User: The target is a bacterial fructose-2,6-bisphosphatase.

Target sequence: MKNYRLYLIRHGITSGNLEGKYIGTTDLPLCEEGEDAISSLAALDVYPKVQKVYSSPLKRCLQTADIIYPERLLKRIDGIAELDFGEYEGKTQAELQSDEKYLEWLKGGYDAAPPNGESYGHFTLRCLEGLEEIFKDMMANEVTSAAVITHSGVIMNLLSGYGLPKMKPIDFACNQGEGFEIQLSTFLWQHGPVFEIVGKLF

Starting minibinder: MDTRDEIKDEFIRWFIESGPDLSVEELKEISDELLKEYEEENDDDDDDDEREEFEESLDIILFKLLMFSNGDDHYIPV

The predicted pose of the binder on its target:
Amino acid sequence: MKNYRLYLIRHGITSGNLEGKYIGTTDLPLCEEGEDAISSLAALDVYPKVQKVYSSPLKRCLQTADIIYPERLLKRIDGIAELDFGEYEGKTQAELQSDEKYLEWLKGGYDAAPPNGESYGHFTLRCLEGLEEIFKDMMANEVTSAAVITHSGVIMNLLSGYGLPKMKPIDFACNQGEGFEIQLSTFLWQHGPVFEIVGKLF
Amino acid sequence: MDTRDEIKDEFIRWFIESGPDLSVEELKEISDELLKEYEEENDDDDDDDEREEFEESLDIILFKLLMFSNGDDHYIPV
């Protein structure tokens, strides 16, 4: 039985993050502060050495991966892109607070979606498919340690949905450049898409 | 059911007015208080499925609210 180690890392800061905007599919790059912060963390040698890098296809994740793991083999995984906020993309809570559709979306459960956006339920399925793609690629290429550069929503969703011990999405909130270590095994995966949460990356 | 909707509505209104200044830990404490309020207002022993469903809906509300709260006091690294 083999164990597969994944290090899930939240991308660095964009201007949209500094402005408090919903940023999902909007393909913003890292801002200068974001680049500098990730570079500083990398210079402290806090990121583990890995055999392969998997990344969301969004620019902010690709740039983060290039700073932390330059010249490492990278594979883009569409399933681990951030939630699509549809018409709410690029807007702040203050801009949306009087919008009745926004308030209904906030209250709506698993199946509610922003206009032209993605529901939490669809997001959950897509994130799992992305993790399965990563796991299958690791097995096929005999990769036992990998970094996964992704978004806060993806990290919260995957760890709360499939991680042991069972915890809430908010328990996996983390700052840009931070993340979590998880361990996958074929034994646990056979009993359901379940993995072990090892802890915070650093 | 009407009680669940009322608690969710009140939480969302409260968050819009005050919540963006709160830390992740403070938001967790408030979520726990809302679940406790639900349990106190529901004198009947509702089945575990209904309680779990309400708790999940609060978690999803917080998830949606946290997706913009990358303000200085919550998630921005220094």

Model: The structures and binding changes here all come from a model's assessment of each variant's interface, not from measurement.

User: What does I16L/K64P/P77L do to the binder?

Model: It is predicted to impair binding severely, so the starting design remains the parent sequence. In the binder's third helix, Lys64 hydrogen-bonds to the target's Tyr22, Trp105 and Gly108. Proline loses those bonds and probably distorts the helix. The pose shifts, and new contacts from binder Leu16 and Leu77 apparently cannot compensate.

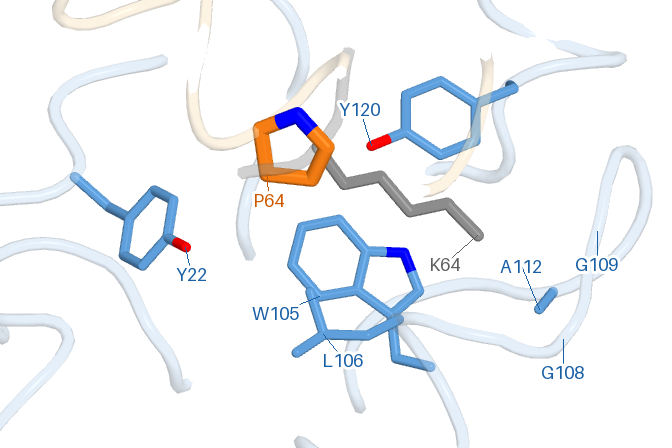
K64P near target Tyr22, Trp105 and Gly108, with the old side chain gray, the new one orange and target residues blue. Each close-up shows one of several predicted models, with close polar atoms joined by dashes; the text goes by what most predictions agree on, which may be fewer bonds.

User: What about D5E/E56D/I61L?

Model: Predicted affinity is essentially unchanged, and the parent stays. The longer Glu5 forms a salt bridge with target Lys107, Asp56 loses a marginal contact with target Tyr110, and position 61 moves its packing from target Lys107 to Leu106. These conservative substitutions may simply trade small contacts.

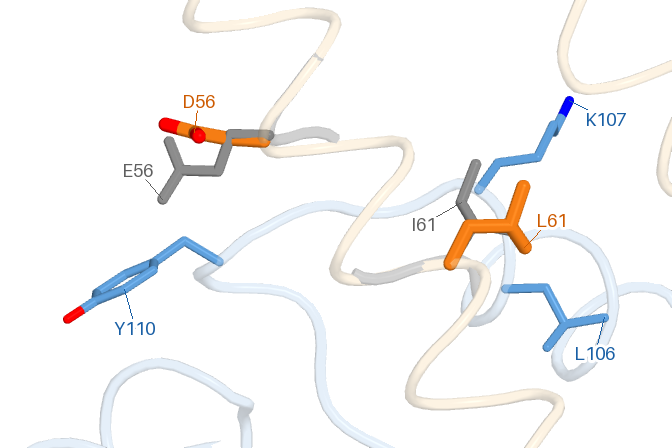
I61L and E56D with target Leu106, Lys107 and Tyr110.

User: And I12M/D59Y?

Model: The predicted effect is negative, so both are dropped. Met12 keeps isoleucine's contacts with target Leu106 and Lys107. Tyr59 still rests against target Lys168 but cannot form aspartate's salt bridge, and binder Glu55 loses its bridge to that lysine too. The lost charge pairing is the likelier cause.

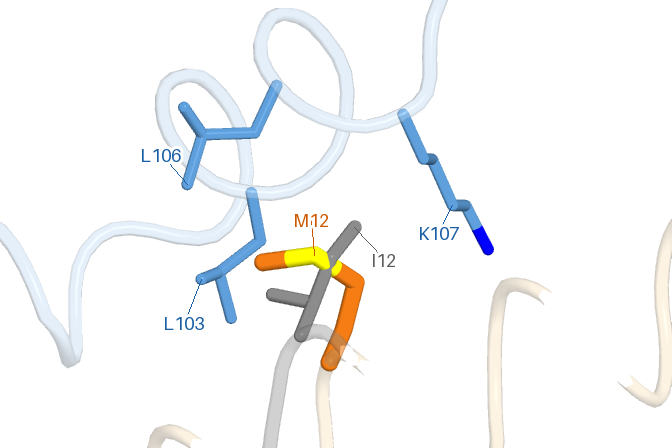
I12M beside target Leu103, Leu106 and Lys107.

User: How does D9W/I61K fare?

Model: Predicted affinity decreases, and the parent is retained. Both positions still touch target Lys107, but Trp9 gives up a salt bridge and Lys61 brings a like charge nearby. This patch probably prefers acidic or neutral partners.

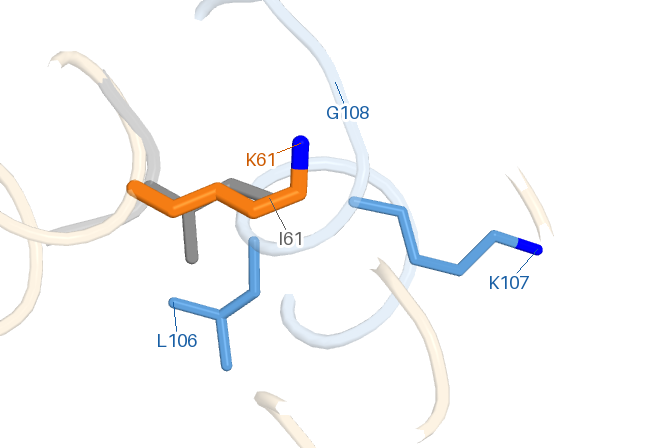
I61K beside target Leu106, Lys107 and Gly108.

User: What happens with F63L/N70F?

Model: This mutant is predicted to impair binding and is set aside. Binder Phe63 fills a largely hydrophobic pocket formed by target Leu83, Tyr120, Phe123, Gly153 and Met156. Leucine loses Leu83, Phe123 and Gly153 while gaining Pro169, suggesting a poorer fill. Position 70 also exchanges a hydrogen bond to target Arg10 for a backbone bond to Gln176, which may contribute.

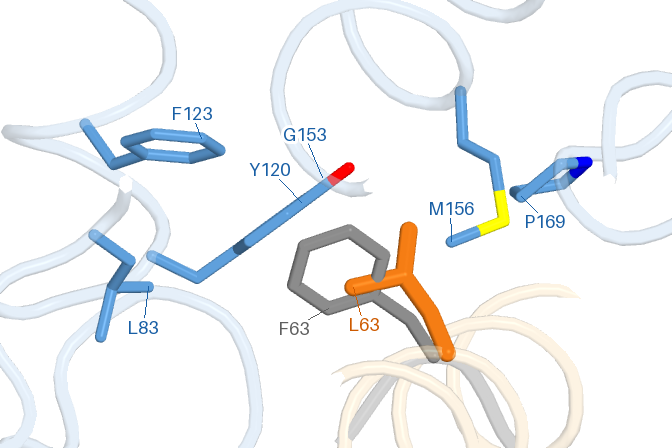
F63L among target Leu83, Tyr120, Phe123 and Met156.

User: And I16F/F68A?

Model: Predicted affinity increases, making this the parent sequence. In the first helix, Phe16 keeps isoleucine's contacts with target Gln93 and Gln97 and adds Tyr102, Leu103 and Leu106. Ala68 loses target Gly20 but retains Tyr22 and Gln93, while the backbone of binder Leu65 gains a hydrogen bond to Gln93. Broader packing at 16 or less crowding at 68 could be responsible.

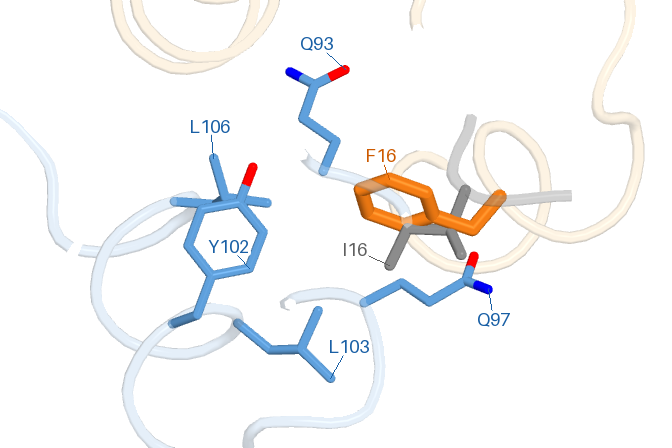
I16F with target Gln93, Gln97, Tyr102, Leu103 and Leu106.

User: What does S31N/A68T/G71A do?

Model: The predicted effect is neutral, so the parent stands. Thr68 adds contacts with target Gly20 and Lys21 and a hydrogen bond to Gln93, but binder Phe16 loses target Leu106, perhaps offsetting them. Position 31 only grazes the target and 71 has no stable contact, before or after.

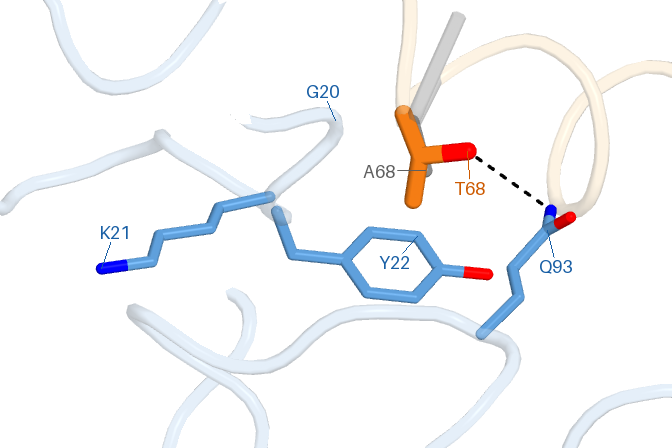
A68T with target Gly20, Lys21, Tyr22 and Gln93.

User: How about D5T/N70G?

Model: Predicted binding holds steady, and neither is kept. Position 5 makes no lasting contact in either version. Loop residue 70 goes from brushing target Asn17 and Gln176 to brushing Asn17 and Gly20, so little is at stake.

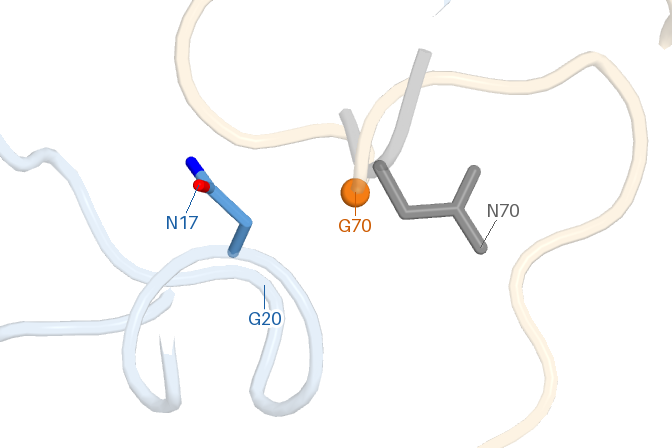
N70G near target Asn17 and Gly20.

User: And F16Y/P77R?

Model: Predicted affinity barely moves, leaving the parent in place. Tyr16 gains a hydrogen bond to target Tyr102 but loses packing against Leu103 and Leu106, plausibly an even exchange. Neither residue at 77 engages the target consistently.

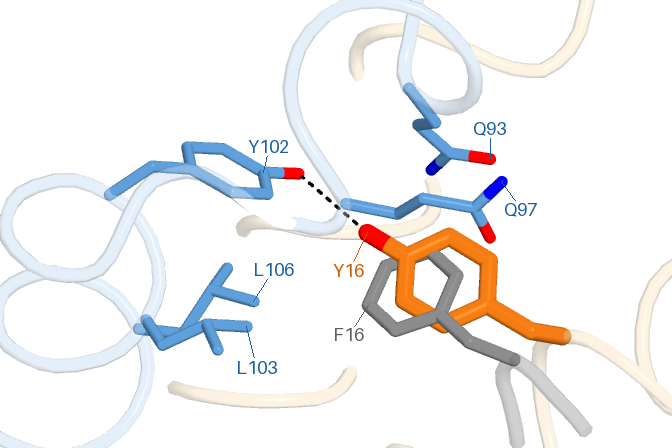
F16Y with target Gln97, Tyr102, Leu103 and Leu106.

User: What comes of I60T/L66A/D72S?

Model: It is predicted to impair binding and is discarded. Binder Ile60 lies against target Gly109, Tyr110 and Tyr120, whereas threonine only skims Gly108. Shortening binder Leu66 to alanine removes most of its contact with target Ile170. Position 72 has no steady partner either way, so lost hydrophobic packing in the third helix is the likely explanation.

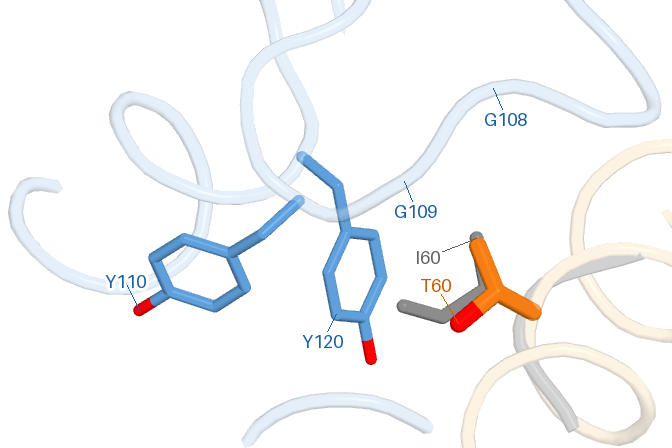
I60T near target Gly109, Tyr110 and Tyr120.

User: What about F16L/P77N?

Model: The predicted effect is negligible, and the parent stays. Leu16 keeps target Gln93, Gln97 and Tyr102 but loses Leu103 and Leu106, while 77 remains uninvolved. An aromatic ring at 16 therefore seems dispensable, which cautions against crediting it alone for the earlier gain.

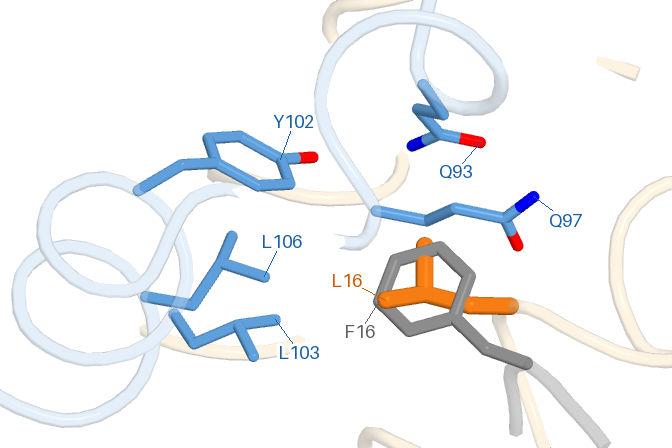
F16L with target Gln93, Gln97, Tyr102 and Leu103.

User: And L66K/M67L?

Model: Predicted affinity stays level, so the parent is unchanged. Lys66 retains target Ile170 and adds Ala173, its long carbon chain presumably standing in for leucine. Leu67 keeps target Tyr22 and Phe85 while trading Glu82 and Gly153 for Ser152 and Met156. Both substitutions preserve packing bulk.

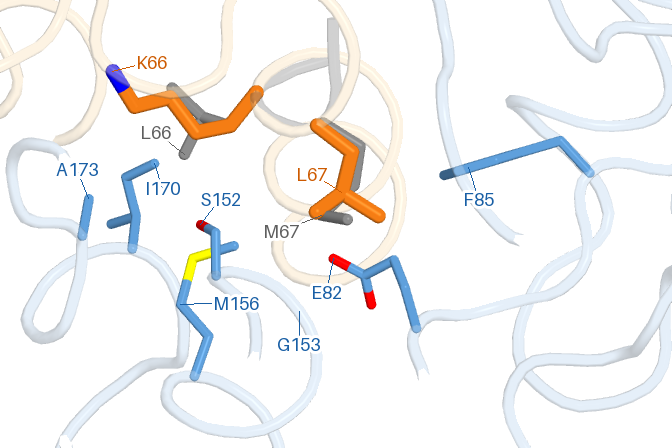
M67L and L66K with target Phe85, Met156, Ile170 and Ala173.

User: How does K8Q/D9Y/D73H do?

Model: No real change in binding is predicted, and it is not adopted. Gln8 touches target Lys107 as lysine does, Tyr9 loses the salt bridge to it, and position 73 remains peripheral. That bridge may be expendable, or removing the positive charge at 8 may offset its loss.

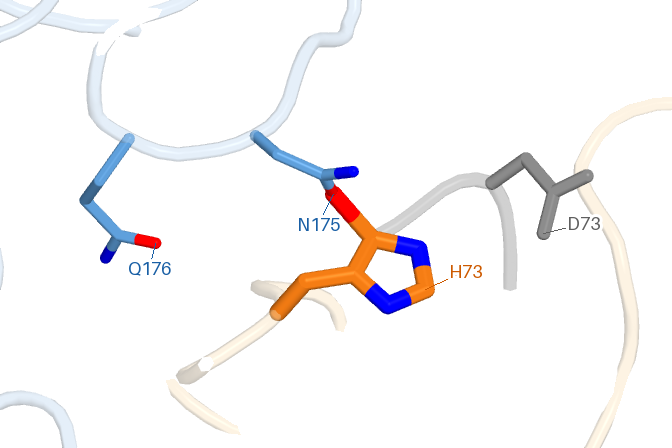
D73H near target Asn175 and Gln176, with the old binder overlaid on the new pose.

User: What about K8Q/F15Y/N70P?

Model: This mutant is predicted to improve binding and becomes the parent sequence. Pro70 settles against target Gly20, where asparagine only brushes Asn17 and Gln176, and it may stiffen the loop. Gln8 stays against target Lys107 without a like charge, and binder Asp5 gains a salt bridge there. Tyr15, like phenylalanine, just grazes target Gln93. No mutant isolates which substitution matters.

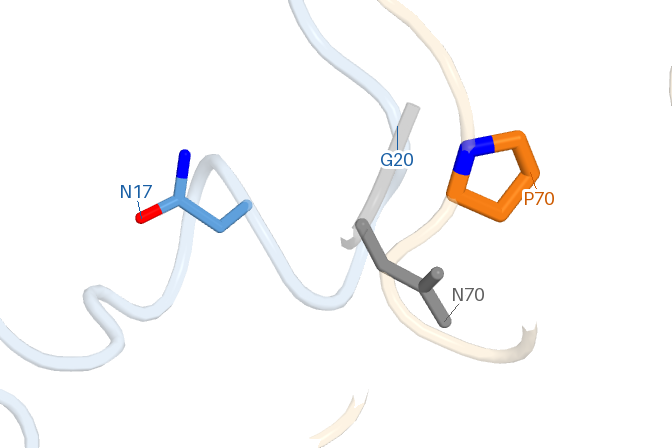
N70P beside target Asn17 and Gly20.

User: And V24L/H74E?

Model: The predicted effect is neutral, so the parent is kept. In the second helix, Leu24 retains target Ile170 and adds Ala173, while binder Phe16 loses target Tyr102. Position 74 makes no stable contact with either side chain.

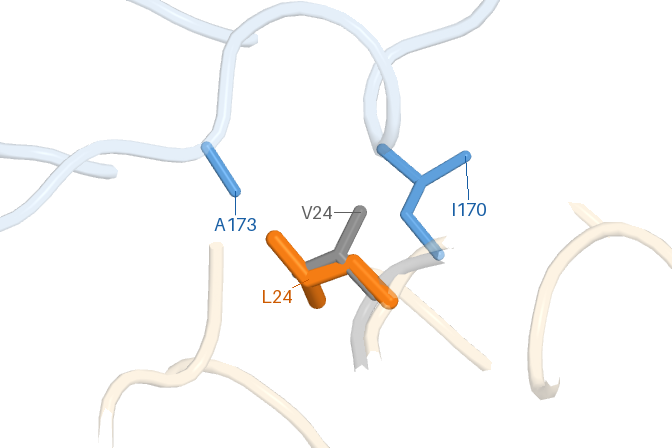
V24L beside target Ile170 and Ala173.

User: Which design comes out best, and what does this target want?

Model: The best carries K8Q/F15Y/I16F/F68A/N70P, with a confidently modelled interface and higher predicted affinity than the start.

Final sequence: MDTRDEIQDEFIRWYFESGPDLSVEELKEISDELLKEYEEENDDDDDDDEREEFEESLDIILFKLLMASPGDDHYIPV

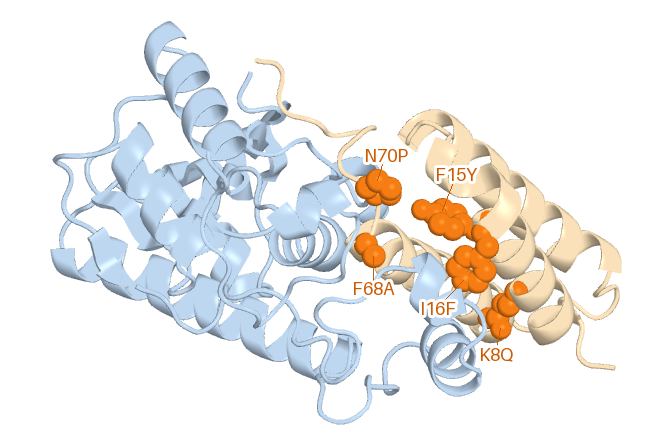
The final complex, with the target pale blue, the binder pale orange and side chains that differ from the start as orange spheres.

The predictions favor an intact third helix carrying the interface: Ile60 against target Tyr110 and Tyr120, Phe63 in the pocket by target Phe123 and Met156, and Lys64 bonding to the target backbone around Trp105. Binder position 66 suits leucine or lysine against target Ile170, and 67 suits methionine or leucine against target Tyr22 and Phe85.

Around this core, they favor acidic binder residues at 55 and 59 for target Lys168, and acidic or neutral neighbors for target Lys107. Binder position 16 accepts phenylalanine, tyrosine or leucine, 68 accommodates alanine or threonine, and proline fits at 70.

Since every mutant combines substitutions, the warnings are inferences: avoid proline at 64, smaller side chains at 60, 63 and 66, loss of the acid at 59, and added positive charge beside target Lys107.